Substitutions in a nanobody against a GntR family regulator

The target is a GntR family transcriptional regulator from Lactobacillaceae, possibly a single domain of it.

Target sequence: MTEAKYKKIEAILKQRIIDQTYPLNSLLPKEIELAAEFNTSRPTINHAIHNLVQQGFLEQCKRLGTIVKRNKITQEFTHVIQSYNQEMDDKD

Starting nanobody, numbered sequentially along the chain: QVQLQESGGGLVQAGGSLRLSCTASGRDLNLGNMGWFRQAPGKEREFVATVNLLVGFTDYADSVKGRFTISRDNAKNTVYLQMNSLKPEDTAVYYCAARRSYSSGSRDDFDYWGQGTQVTVSS

The two are predicted to dock like this:
Amino acid sequence: MTEAKYKKIEAILKQRIIDQTYPLNSLLPKEIELAAEFNTSRPTINHAIHNLVQQGFLEQCKRLGTIVKRNKITQEFTHVIQSYNQEMDDKD
Amino acid sequence: QVQLQESGGGLVQAGGSLRLSCTASGRDLNLGNMGWFRQAPGKEREFVATVNLLVGFTDYADSVKGRFTISRDNAKNTVYLQMNSLKPEDTAVYYCAARRSYSSGSRDDFDYWGQGTQVTVSS
Repeated sequence: MTEAKYKKIEAILKQRIIDQTYPLNSLLPKEIELAAEFNTSRPTINHAIHNLVQQGFLEQCKRLGTIVKRNKITQEFTHVIQSYNQEMDDKD
Repeated sequence: QVQLQESGGGLVQAGGSLRLSCTASGRDLNLGNMGWFRQAPGKEREFVATVNLLVGFTDYADSVKGRFTISRDNAKNTVYLQMNSLKPEDTAVYYCAARRSYSSGSRDDFDYWGQGTQVTVSS
């Protein structure tokens, strides 16, 4: 019916990474702070962050928190099936 | 500096409806949340409703859930509070509040406040 809340938050956080609102190698705000910003629960924030970790944009580091690891959208080879039709786009 | 202007207050009979508006103005608005608080005579100010301006998620005090609806018009830098099924205990000065994007803090931590608009619900 409606888009899950974590997907909307994921999109916003991803955009902040891409537009460097969260700079490369910087820490994201704490999950509780993001939950307060978005009027939502910590588990919802955690879900969005986990997805961005899986996509390679973020890394969760137990000592430090959540760090921005990549801030560019690039075409990547994901599986052999896709490699023969792809071009690399460098969006620096 | 951000300025908040409320409108729409007034006198209404119990069971009636009012719609409050709050418009933000100023330079570099960069607002992340807007909402409403209220203060009845002799009582502390209490949270009523809030909306996140980026994703539209809302939160409400239990006392108003189902009766009040907060909404936004980002193009006009305006939020609305639709108040239905009003009760005498809803009588208060209603304050608009706004919070900058990326500001840390709890739900109740707001940076800018309006002057307030009186809502009076007669029995």

Nothing here is measured experimentally: every structure and binding effect is a computational prediction.

Q: Which direction does predicted binding move with S106W in the nanobody's CDR3?

A: Upward. The serine only grazes target A36, whereas the tryptophan lies against the helical residues E33, A36 and E37. Its broad ring probably covers surface that a small side chain leaves exposed. This variant becomes the incumbent, the best design so far and the basis for the next variant.

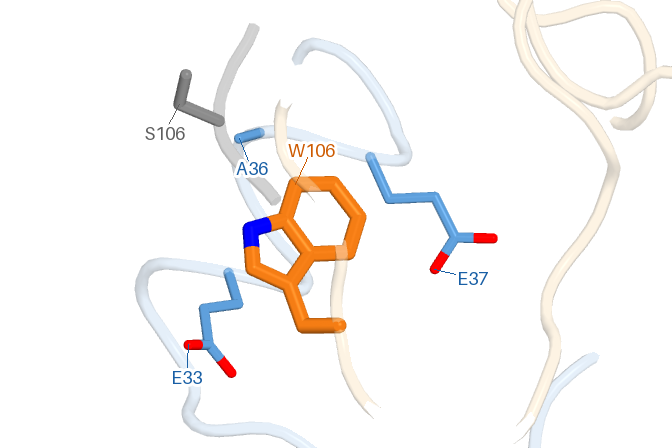
S106W beside target E33, A36 and E37, with the old binder overlaid on the new pose, the old side chain gray, the new one orange and target residues blue. Each close-up shows one of several predicted models, with close polar atoms joined by dashes; only those that persist from model to model count as bonds in the text.

Q: True or false: relative to the incumbent, F57W with S104A is predicted to favor binding.

A: False; the pair is expected to disfavor it strongly. In CDR2, F57 rests on target K5, K8, I9 and N39, and its backbone hydrogen-bonds to N39. S104, in CDR3, has no consistent contact. The variant cannot be placed reliably on the target, and neither substitution can be singled out. Both are dropped.

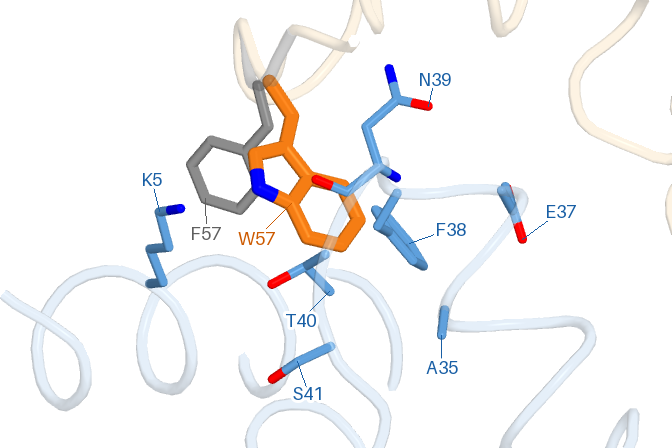
F57W overlaid on the earlier pose, near target K5, F38, N39 and T40.

Q: Does the variant with S104A alone lose predicted affinity?

A: Yes, a great deal. No dependable binding arrangement emerges, so this substitution could account for the previous loss by itself. Contacts do not explain it, since S104 holds none steadily; its hydroxyl may help shape CDR3 in this design. The incumbent stays.

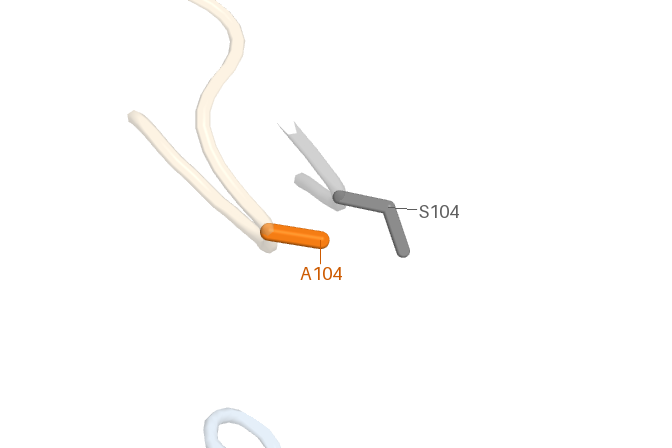
S104A, with no target residue close enough to be drawn.

Q: Which way does computed binding go with F57W and G105T together?

A: Sharply downward, and the variant's position on the target is uncertain. G105 makes no lasting contact, but glycine permits backbone bends that branched threonine resists. Either that restriction or the larger ring at 57, where phenylalanine meets target K5, K8 and I9, could be responsible. Neither substitution is kept.

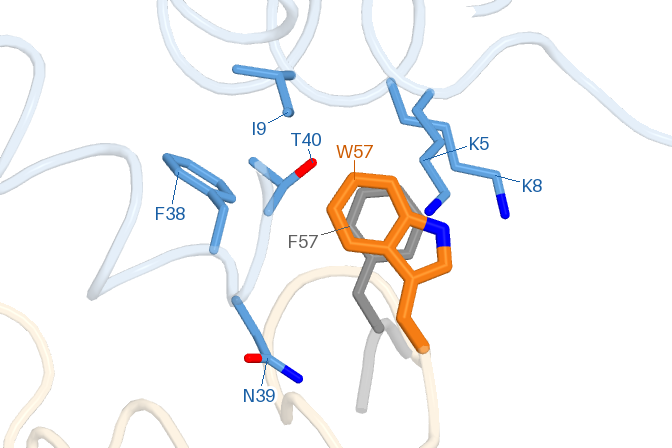
F57W among target K5, K8, I9, F38, N39 and T40.

Q: True or false: L54M with S101Q should improve on the incumbent's predicted binding.

A: False; modelled binding weakens. Methionine at CDR2 position 54 leans on target I12 as leucine does, and glutamine at CDR3 position 101 only brushes target R16, as serine does. The longer, more flexible side chains add no new partner, though the contacts do not reveal the cause of the loss. The incumbent is unchanged.

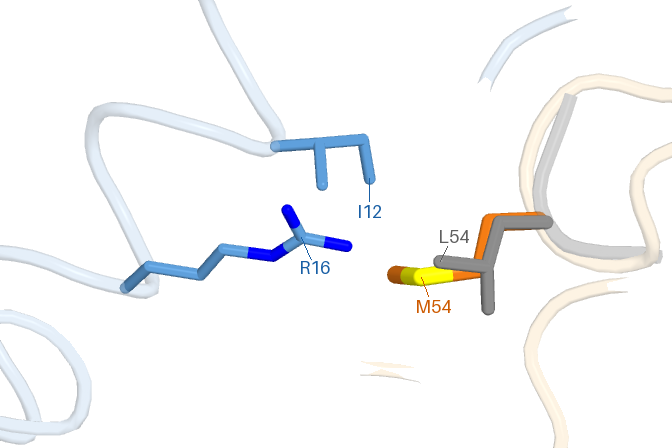
L54M next to target I12 and R16.

Q: Is the variant carrying V51L and N52R expected to lose affinity?

A: Yes, heavily, and it finds no convincing placement. Both positions are in CDR2. V51 is only marginally near target N39, but N52 hydrogen-bonds to the backbone of target E37 and sits against F38. A long, charged arginine plausibly cannot reproduce that close fit, although V51L may contribute. Both are discarded.

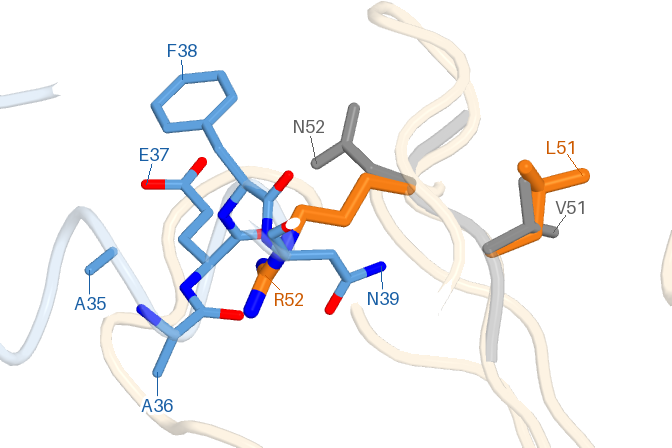
N52R and V51L overlaid on the earlier pose, near target E37, F38 and N39.

Q: Where does F57Y take predicted binding?

A: Far downward, leaving no trustworthy model of the complex. Tyrosine adds just a hydroxyl to the ring that lies against target I9 and the lysines K5 and K8. That polar tip may be costly to bury among their hydrocarbon portions. The incumbent keeps F57.

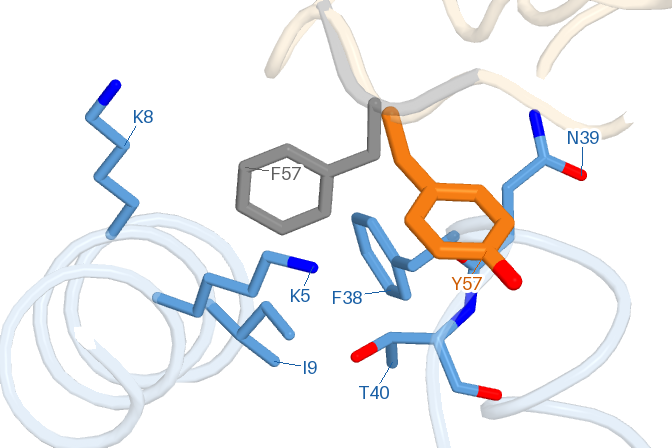
F57Y overlaid on the earlier pose, among target K5, K8, I9, F38 and N39.

Q: True or false: compared with the incumbent, T50V would favor binding in the model.

A: False; it is predicted to be much worse, with no well-defined binding position. T50, in CDR2, makes only glancing contact with target N39. Valine has nearly the same shape but lacks the hydroxyl, suggesting a polar role that this slight contact does not reveal. T50 stays.

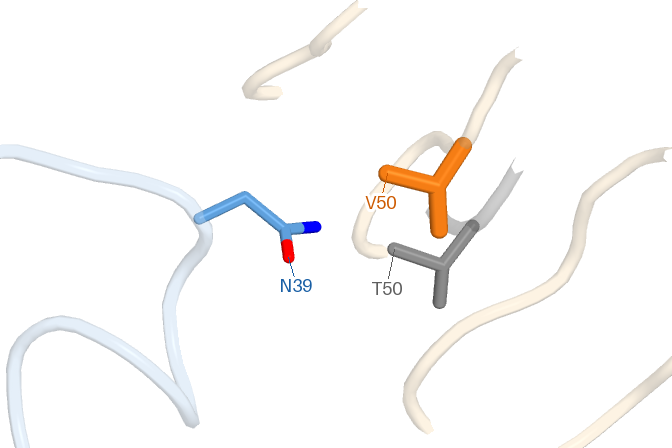
T50V near target N39.

Q: Does combining V55A with W106P cost predicted affinity?

A: No, it is roughly preserved. In CDR2, V55 nestles against target I12 and F38, while the smaller alanine merely skims them, along with K8 and I9. Proline gives up the tryptophan's contacts with target E33, A36 and E37, but binder S104 now settles against E33, perhaps compensating. With no clear gain, the incumbent remains.

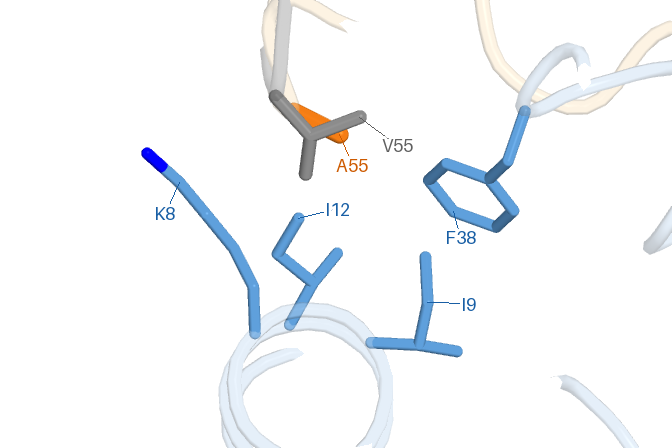
V55A facing target K8, I9, I12 and F38.

Q: In which direction does N33K shift computed binding?

A: Steeply downward. N33, in CDR1, hydrogen-bonds to the backbone of target E37, and the lysine variant has no reliable fit. A positive charge might seem suited to a glutamate, but the partner here is the main chain, which probably calls for a short side chain with the right reach. N33 is retained.

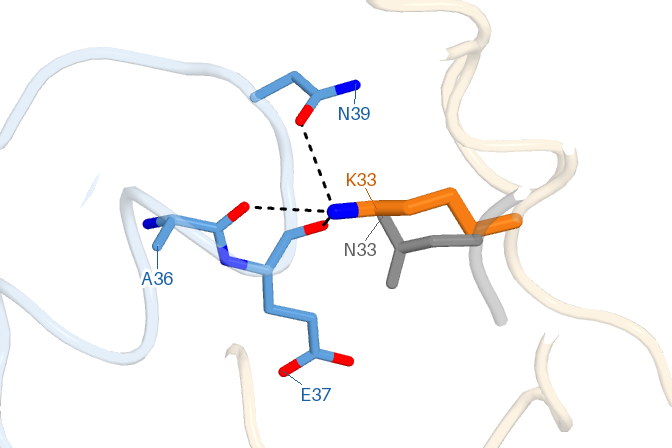
N33K near target A36, E37 and N39.

Q: True or false: L54E with F57W is predicted to bind better than the incumbent.

A: True. E54 keeps the leucine's contact with target I12 and adds a salt bridge to R16, although it also comes near the like charge of E37. W57 preserves the packing on target K5, K8 and I9 and the backbone hydrogen bond to N39, and extends to F38 and T40. Either may drive the gain. Evidently tryptophan can fit here, so its earlier losses may reflect the accompanying substitutions. The new incumbent carries L54E, F57W and S106W.

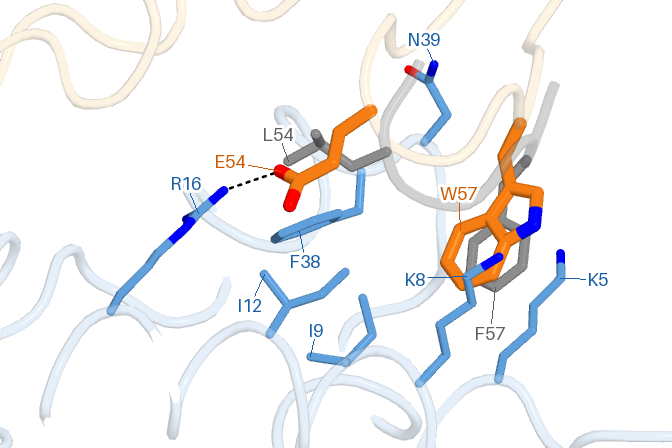
F57W and L54E against target K5, K8, I9, I12, R16, F38 and N39.

Q: Does the N33Q and N52L variant give up modelled affinity?

A: Yes, by a wide margin, and its placement becomes unreliable. Both asparagines hydrogen-bond to the backbone of target E37. Glutamine moves one amide farther out, and leucine removes the other, so the pair probably disturbs a shared anchor. Neither is carried forward.

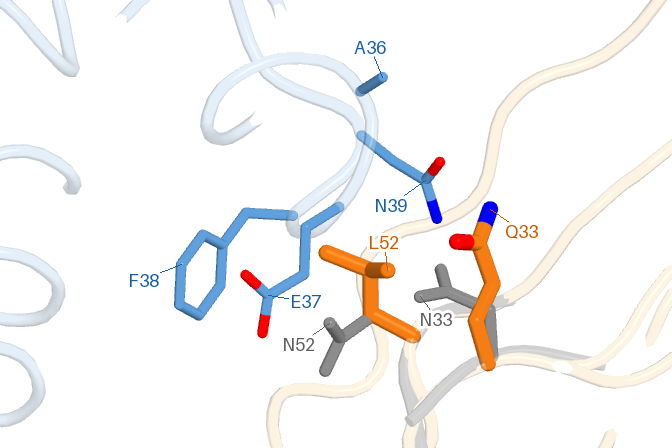
N52L and N33Q overlaid on the earlier pose, beside target A36, E37, F38 and N39.

Q: Which way does predicted binding move with N52K and V55E?

A: A long way down, with no credible arrangement on the target. N52 and V55 both touch target F38; N52 also holds the E37 backbone, and V55 now meets K8. Putting charges beside the nonpolar F38 ring is likely costly, even with K8 available to a glutamate, but the two effects cannot be separated. The incumbent stands.

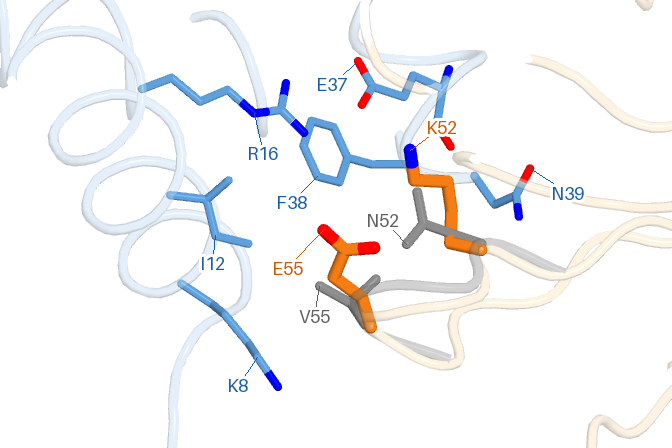
N52K and V55E overlaid on the earlier pose, near target K8, I12, E37 and F38.

Q: True or false: T58P with W106S would strengthen predicted binding over the incumbent.

A: True. Proline at CDR2 position 58 grazes target N39 just as threonine does. W106 has no stable contact in this incumbent, and the restored serine lightly touches target A36. The contacts leave the gain unexplained; proline may stiffen the backbone next to W57, or shedding an idle ring may help. The incumbent now carries L54E, F57W and T58P.

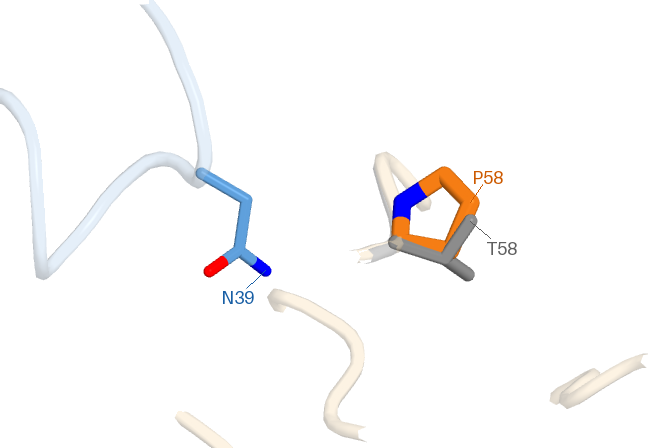
T58P beside target N39.

Q: Does the variant with N33Q and D59N lose computed affinity?

A: Yes, substantially. Yet Q33 hydrogen-bonds to the backbone of target A36 and E37, lies against E37 and also bonds to N39. At CDR2 position 59, asparagine rests on target N39 as aspartate does. The richer contacts do not account for the loss, which might come from accommodating the longer glutamine or removing the charge at 59. Both are set aside.

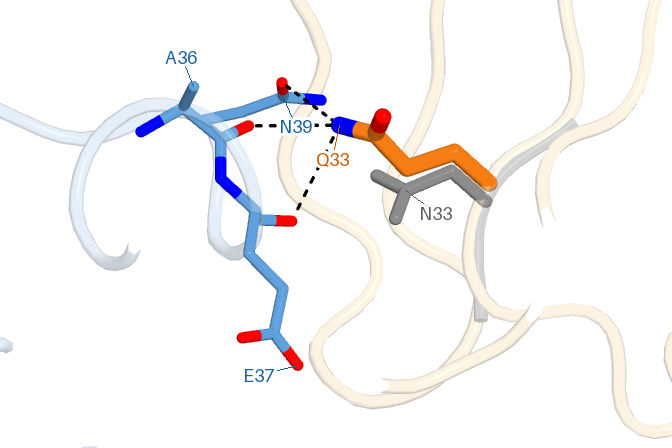
N33Q alongside target A36, E37 and N39.

Q: What direction does expected binding take with E54D and D59T?

A: Strongly downward. Aspartate, one carbon shorter than glutamate, loses the salt bridge to target R16 and scarcely reaches I12. T59 still lies against target N39, but the binder shifts on the target. Lost reach at 54 is a plausible cause, although this variant, like the previous one, also removes the charge at 59. The incumbent holds.

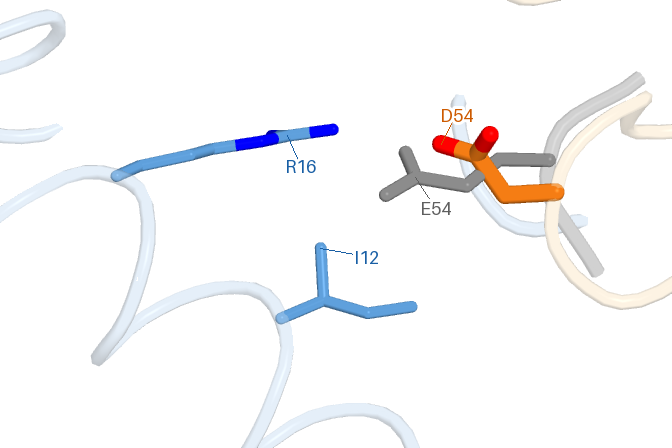
E54D near target I12 and R16.

Q: True or false: relative to the incumbent, S104A with G105T is predicted to favor binding.

A: True. S104 only brushes target E33, whereas A104 sits against A36 and E37, where a small nonpolar group seems to suit the helix surface. G105 skims target E33 and A36, and T105 skims only E33, so any benefit from threonine may lie in loop shape. Each substitution appeared earlier in a much weaker variant, which suggests that they depend on each other or on the intervening changes. Both join the incumbent.

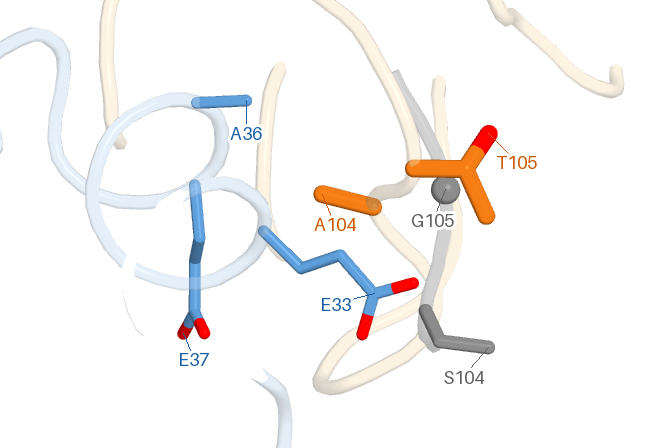
S104A and G105T beside target E33, A36 and E37.

Q: Is affinity predicted to fall with N52S and W57Y?

A: Yes, greatly. S52 still touches target F38 but loses the hydrogen bond to the E37 backbone. Y57 keeps target K5 and the backbone bond to N39 but lets go of K8, I9 and F38. Binder T50 gains hydrogen bonds to N39, which apparently cannot offset these losses. The incumbent is retained.

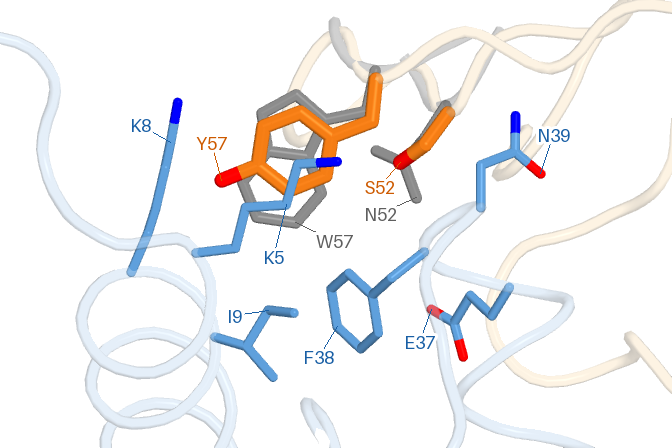
W57Y and N52S among target K5, K8, I9, E37, F38 and N39.

The best design overall carries L54E, F57W, T58P, S104A and G105T. It is predicted to bind far better than the starting nanobody, and its interface is modelled with confidence.

Final sequence: QVQLQESGGGLVQAGGSLRLSCTASGRDLNLGNMGWFRQAPGKEREFVATVNLEVGWPDYADSVKGRFTISRDNAKNTVYLQMNSLKPEDTAVYYCAARRSYSATSRDDFDYWGQGTQVTVSS

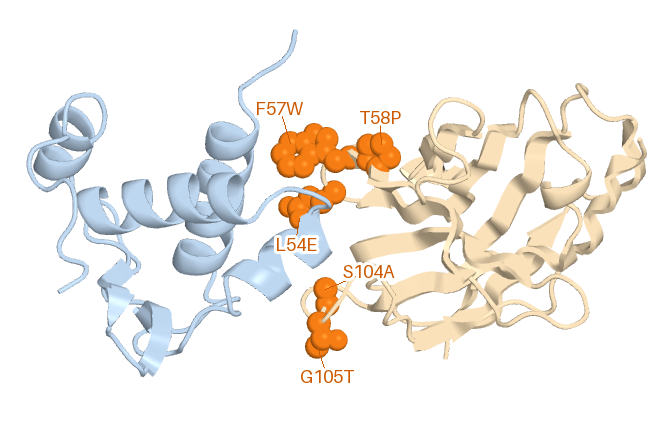
The final complex, with the target pale blue, the binder pale orange and side chains that differ from the start as orange spheres.

The predictions favor short amides at binder positions 33 and 52, both hydrogen-bonding to the backbone of target E37. They favor tryptophan at 57, or phenylalanine in earlier designs, against target K5, K8 and I9, with a backbone bond to N39. Valine at 55 covers target F38, though alanine is tolerated in one combination. At 54, glutamate has the length to lie on target I12 and pair with R16.

Around this core, binder D59 meets target N39, Y102 rests on R16 and T21, and A104 fits against A36 and E37. P58 and T105 belong to favored pairs, without evidence of individual benefit, and a large ring at 106 helps early but proves dispensable.

The predictions argue against replacing either anchoring asparagine, placing tyrosine at 57 or valine at 50. More tentatively, since these come only in pairs, they disfavor a charge at 55, a shorter acid at 54 and loss of the acid at 59. Substitutions at 104 and 105 are best judged together and in the design that will carry them.